Side-chain requirements for a minibinder against BsIDN1_00550

The surface of the Bacillus nucleoid-associated protein BsIDN1_00550 mixes aliphatic side chains with charged and polar ones. A binder must shield the former from water without burying the latter unpaired. The candidate here is a helical minibinder of 84 residues.

Target sequence: MQKKVLEGTAGGGMVTVKVNGQKEVVDVAINEEVVDPEDIDMLQDLVLAATNDALKKVDELTNETMGQFTKRNEHARFILGGITEDAIS

Starting binder: NNLSPEERETMLLMILIRSLLILLRFIAEQAKKVSEKTANKLVDELVDEMKAFVKKQGIDIKDSQFEILKKTGHDVTSIIFKKQ

Structure prediction before any mutation:
Amino acid sequence: MQKKVLEGTAGGGMVTVKVNGQKEVVDVAINEEVVDPEDIDMLQDLVLAATNDALKKVDELTNETMGQFTKRNEHARFILGGITEDAIS
Amino acid sequence: NNLSPEERETMLLMILIRSLLILLRFIAEQAKKVSEKTANKLVDELVDEMKAFVKKQGIDIKDSQFEILKKTGHDVTSIIFKKQ
Repeated sequence: MQKKVLEGTAGGGMVTVKVNGQKEVVDVAINEEVVDPEDIDMLQDLVLAATNDALKKVDELTNETMGQFTKRNEHARFILGGITEDAIS
Repeated sequence: NNLSPEERETMLLMILIRSLLILLRFIAEQAKKVSEKTANKLVDELVDEMKAFVKKQGIDIKDSQFEILKKTGHDVTSIIFKKQ
């Protein structure tokens, strides 16, 4: 898990954010083509999107692991279901 | 209804990144009025304030994360001033 690096991208790959399984950002790469001093809002959107994409992939990997565990263990599924409903409320 | 420790760390990381990008937007708007040295000093000061805030909250984020934020800020300021 700690050695696994997941990559989020945005802008067709112009911005890349790499995170590890502990949700630590280990690299941010920005192509200068998307850095326009007259339009930094675009860069902001792309960096946030790439960061969200990377973090979502970490969450999806974690959830897939727990999902497999939940299918094999009714007790674990009950606990996870309770957490999800609290978050919605 | 409580967020997991991992979820809280994710939300905090997003807040820190958003804060840095807001400063970079301000730097880009003022790029004709400030030097790159001043802009990088502002980046360093913001990141140091983030680190102090995180420590005050008792949240364990590695120093390496704050160094990545500084590097990212410096990389973007360098590009802004290069294109000016």

All structures and binding outcomes are computed, and none has been tested experimentally. Each mutant is made from, and compared with, the incumbent, the best design so far. Initially this is the starting binder, which has no reliable placement on the target. Mutations always refer to the binder.

1. For the I68L/I79N mutant, predicted binding deteriorates. Helix 3 exchanges one isoleucine for its isomer and another for a polar amide. Neither mutant nor incumbent is placed reliably, so the loss cannot be traced to a contact.

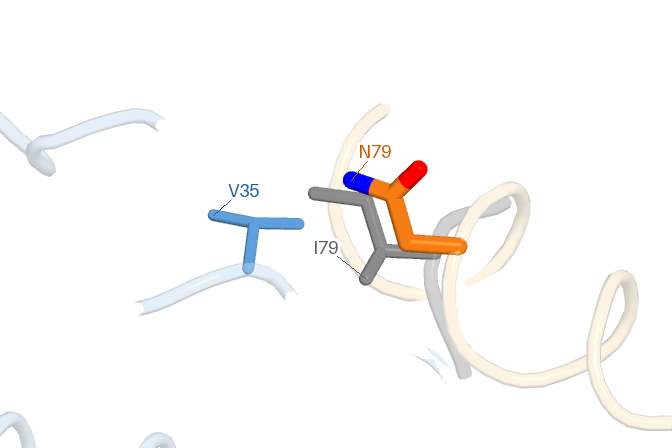
I79N near target V35, with the old binder laid onto the new pose; in close-ups the old side chain is gray, the new one orange and target residues blue. The close-ups each come from a single predicted structure, whose polar contacts are dashed; some don't hold up in repeat predictions, and the text doesn't count them.

2. All told, the V76L/I79K mutant is expected to bind more weakly. Lysine puts a charge where helix 3 was hydrophobic, and leucine adds bulk a turn away. The pose remains uncertain, and the pair is dropped.

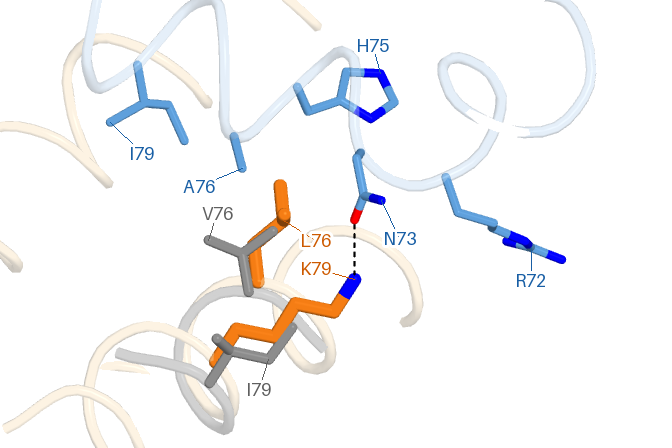
I79K and V76L near target R72, H75, A76 and I79, with the old binder laid onto the new pose.

3. With E7H and V76H present, the modelled hold on the target loosens. Imidazole rings replace an acid in helix 1 and a small hydrophobic group in helix 3, without yielding a dependable interface.

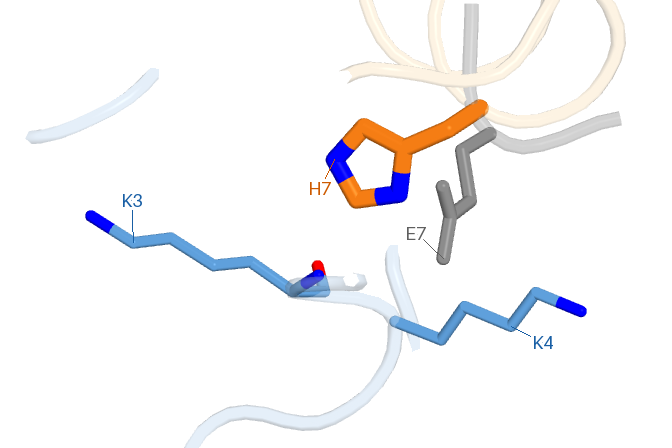
E7H near target K3 and K4, with the old binder laid onto the new pose.

4. According to the model, Q65V with T72W likely diminishes binding. Both trade hydrogen-bonding groups on helix 3 for largely nonpolar surface, yet the binder still finds no definite position.

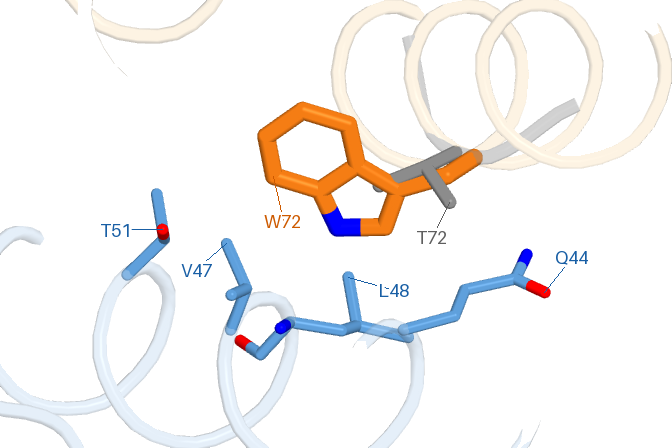
T72W near target Q44, V47, L48 and T51, with the old binder laid onto the new pose.

5. Swapping in I22E and R25L leaves a weaker predicted binder. Helix 1 gains a negative charge and loses a positive one. That could be unwelcome on a target rich in acids, although no trustworthy pose supports the inference.

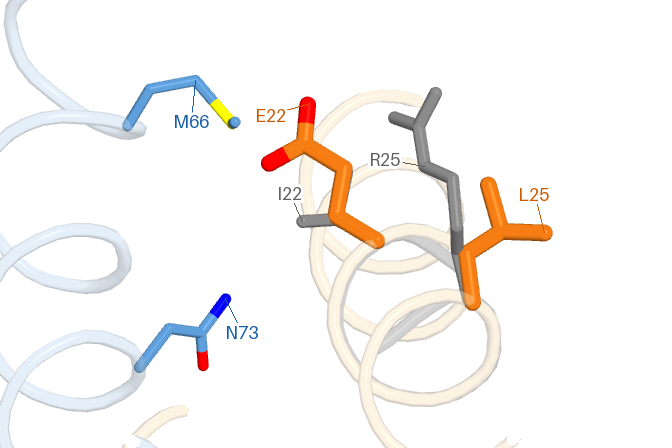
R25L and I22E near target M66 and N73, with the old binder laid onto the new pose.

6. Once the binder acquires M14T and T72S, the computed complex is less stable. Both side chains shrink, in helices 1 and 3 respectively, and threonine favors a helix less than methionine does. No contacts are certain enough to explain the result.

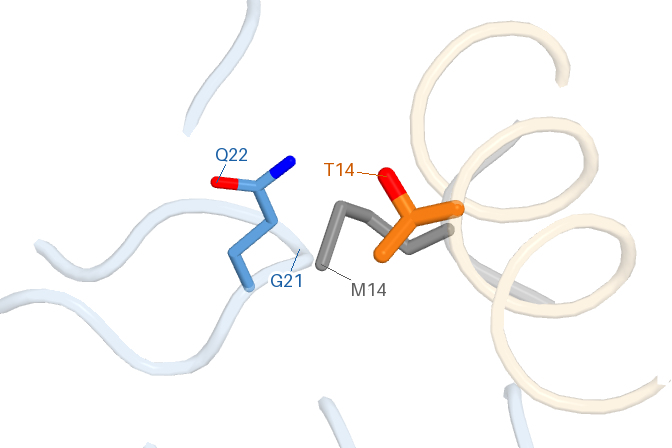
M14T near target G21 and Q22, with the old binder laid onto the new pose.

7. For the L21I/I79V mutant, binding probably worsens. These conservative changes add β-branching in helix 1 and remove a carbon in helix 3, leaving the placement unresolved.

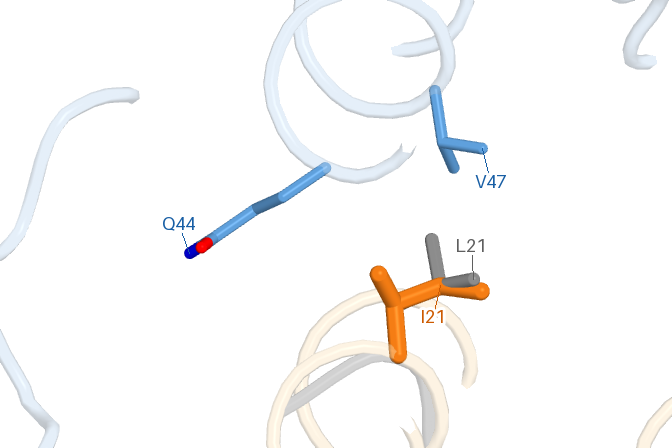
L21I near target Q44 and V47, with the old binder laid onto the new pose.

8. Overall, the I22P/I80V mutant is predicted to bind less strongly. Proline lacks a backbone amide hydrogen and may distort helix 1, while valine shortens a side chain on helix 3. Their effects cannot be separated, and the pose is again doubtful.

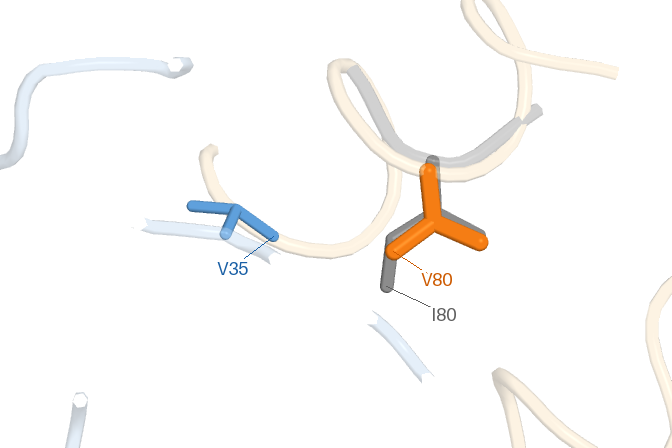
I80V near target V35, with the old binder laid onto the new pose.

9. Given A28I and I79K, the binder's grip is expected to slacken. Helix 1 gains bulk and helix 3 gains charge, with no reliable pose. Asparagine, valine and lysine at binder position 79 have all accompanied losses, but always alongside another mutation.

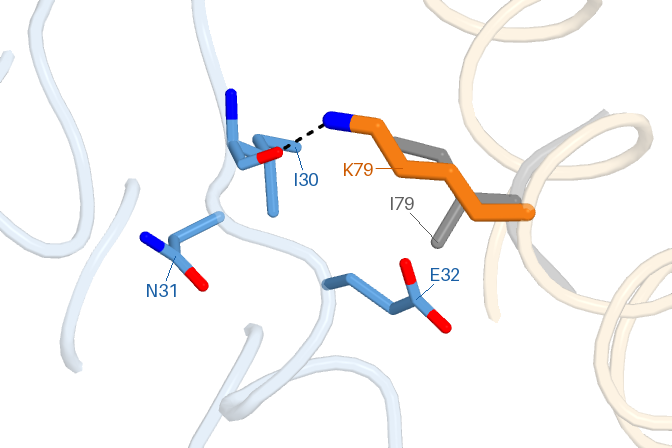
I79K near target I30, N31 and E32, with the old binder laid onto the new pose.

10. The model suggests that K71I with T72Y reduces binding. Adjacent positions on helix 3 become more hydrophobic, without fixing an orientation. The starting binder remains the incumbent.

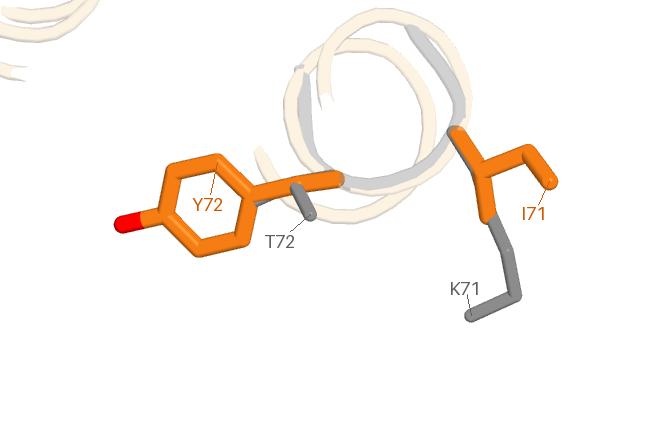
T72Y and K71I, with the old binder laid onto the new pose and no target residue close enough to draw.

11. Introducing I22H and H74K gives a stronger predicted binder, which becomes the incumbent. The complex now has a credible pose, although neither H22 in helix 1 nor K74 in helix 3 touches the target consistently. The contacts therefore do not explain the gain. Removing an exposed isoleucine might discourage competing orientations, but glutamate and proline there brought no benefit in their own pairings, and H74K may matter as much.

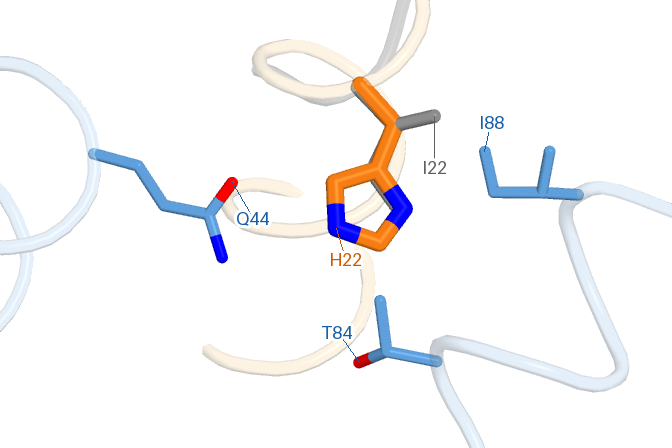
I22H near target Q44, T84 and I88, with the old binder laid onto the new pose.

12. With R18M and S19L added, the modelled complex becomes less stable. In the incumbent, binder R18 only grazes target Q44, and S19 has no lasting partner. Making both helix 1 positions nonpolar leaves the pose uncertain, which is hard to explain from so slight a contact. The pair is discarded.

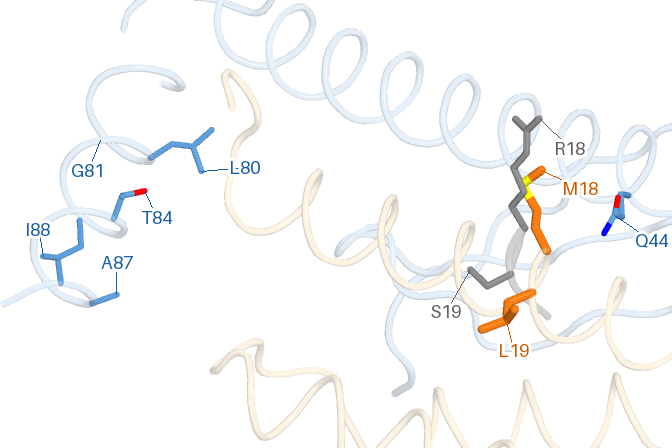
R18M and S19L near target Q44, L80, T84 and A87.

13. For the S4A/I17V mutant, predicted binding stays about the same. Loop position 4 has no stable contact either way. In helix 1, I17 rests against target L48, whereas the shorter V17 meets target T51, roughly a helical turn along. One nonpolar contact apparently substitutes for another, and the incumbent is retained.

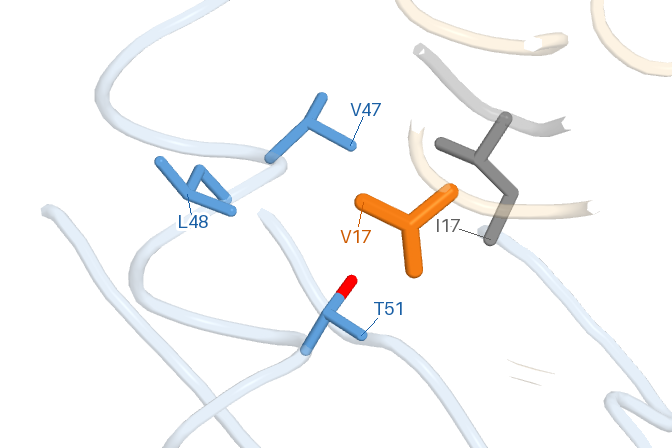
I17V near target V47, L48 and T51.

14. Taken together, M14L and R25Y are expected to make binding far weaker. On the incumbent's helix 1, M14 lies against target T51, while R25 packs against target I40 and forms a salt bridge with target D41. Arginine suits this spot because its aliphatic stem covers a hydrophobic neighbor as its tip pairs with an acid. Tyrosine cannot supply that charge, which plausibly contributes to the loss of a dependable pose, though M14L may share responsibility. Neither is kept.

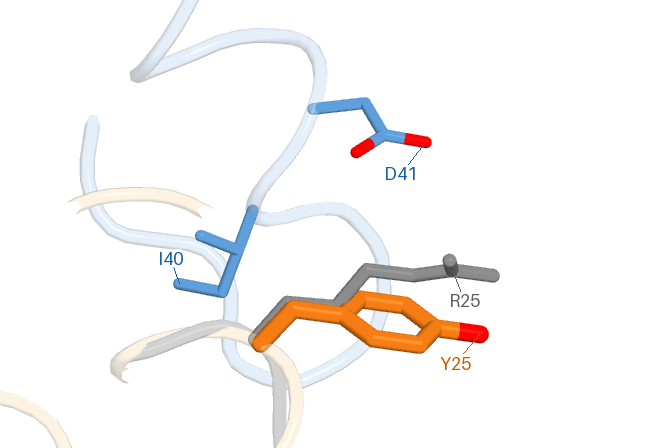
R25Y near target I40 and D41, with the mutant laid onto the earlier design's pose.

15. When S19L and D75K are present, the predicted hold tightens greatly, and this mutant becomes the incumbent. On helix 3, D75 had no consistent partner, whereas K75 hydrogen-bonds to the backbone of target V28. Lysine can donate to a carbonyl, as aspartate cannot, and the charge reversal may also suit the neighboring target D27. L19 still makes no regular contact. The pose shifts: binder E9 gains packing against target Q22 and K23, and binder T10 hydrogen-bonds to that lysine, while binder I80 leaves target I40 and binder K83 leaves target P37. D75K offers the more direct explanation, but L19 could help by stabilizing helix 1. Its presence here also suggests that R18M was the liability in mutant 12.

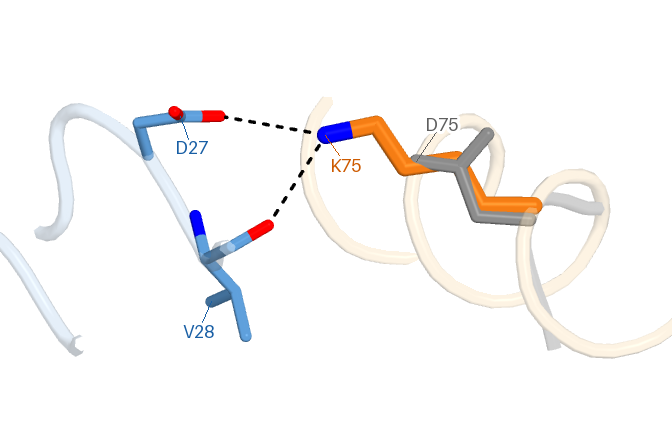
D75K near target D27 and V28.

16. By the model's account, L3N with V76Y sharply diminishes binding. In the incumbent, loop residue L3 contacts target H75, and V76 on helix 3 contacts target L43. Neither replacement keeps a steady partner. The binder shifts, also separating its E9, L13 and I80 from target Q22, K23 and V35, respectively. Tyrosine may be too large for the space beside L43, and asparagine too polar to replace leucine. The pair is rejected.

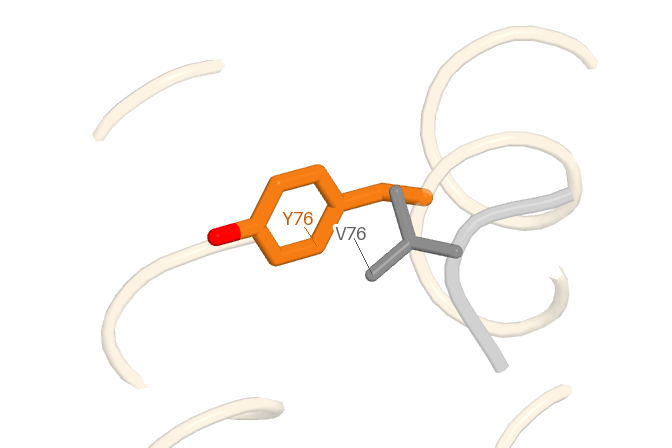
V76Y, with the old binder laid onto the new pose and no target residue close enough to draw.

The best design overall is mutant 15, carrying S19L, I22H, H74K and D75K. Its interface is modelled with confidence, and it is predicted to bind far better than the starting binder.

Final binder: NNLSPEERETMLLMILIRLLLHLLRFIAEQAKKVSEKTANKLVDELVDEMKAFVKKQGIDIKDSQFEILKKTGKKVTSIIFKKQ

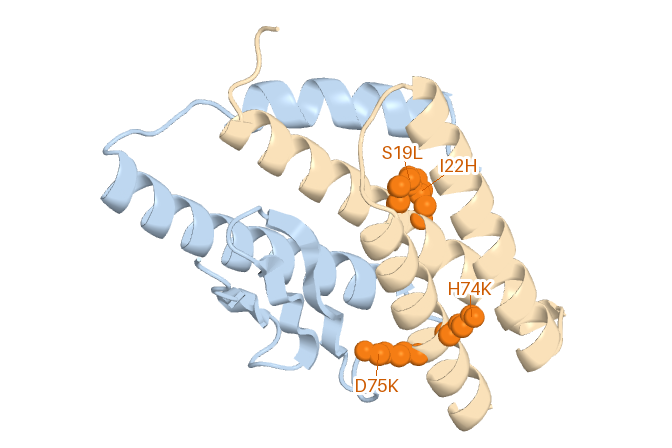
The whole final complex, with the target pale blue, the binder pale orange and side chains that differ from the start as orange spheres.

The predictions favor a largely aliphatic center. On binder helix 1, L13 and I17 cover target T51, L16 meets target V25, L21 meets target Q44 and V47, and L24 shares target L43 with V76 from helix 3. Valine appears tolerable at binder position 17. Further out, binder L3, I15 and H22 rest on target H75, L80 and T84, respectively, while binder I79 and I80 cover target V35.

Around this center, the favored design offers positive charges and hydrogen-bond donors. Binder R25, K32, K62 and K82 pair with target D41, E38, E24 and E32, respectively. Binder Q65, K75 and K83 reach the target backbone at V25, V28 and E32/V35, and binder T10 hydrogen-bonds to target K23. Many of these contacts are seen in the model but never probed by mutation.

The predictions argue against removing the arginines at binder positions 18 and 25, keeping an acid at 75, enlarging 76 to an aromatic, or making 3 polar. Because every mutation came with a partner, each of these cautions remains an inference.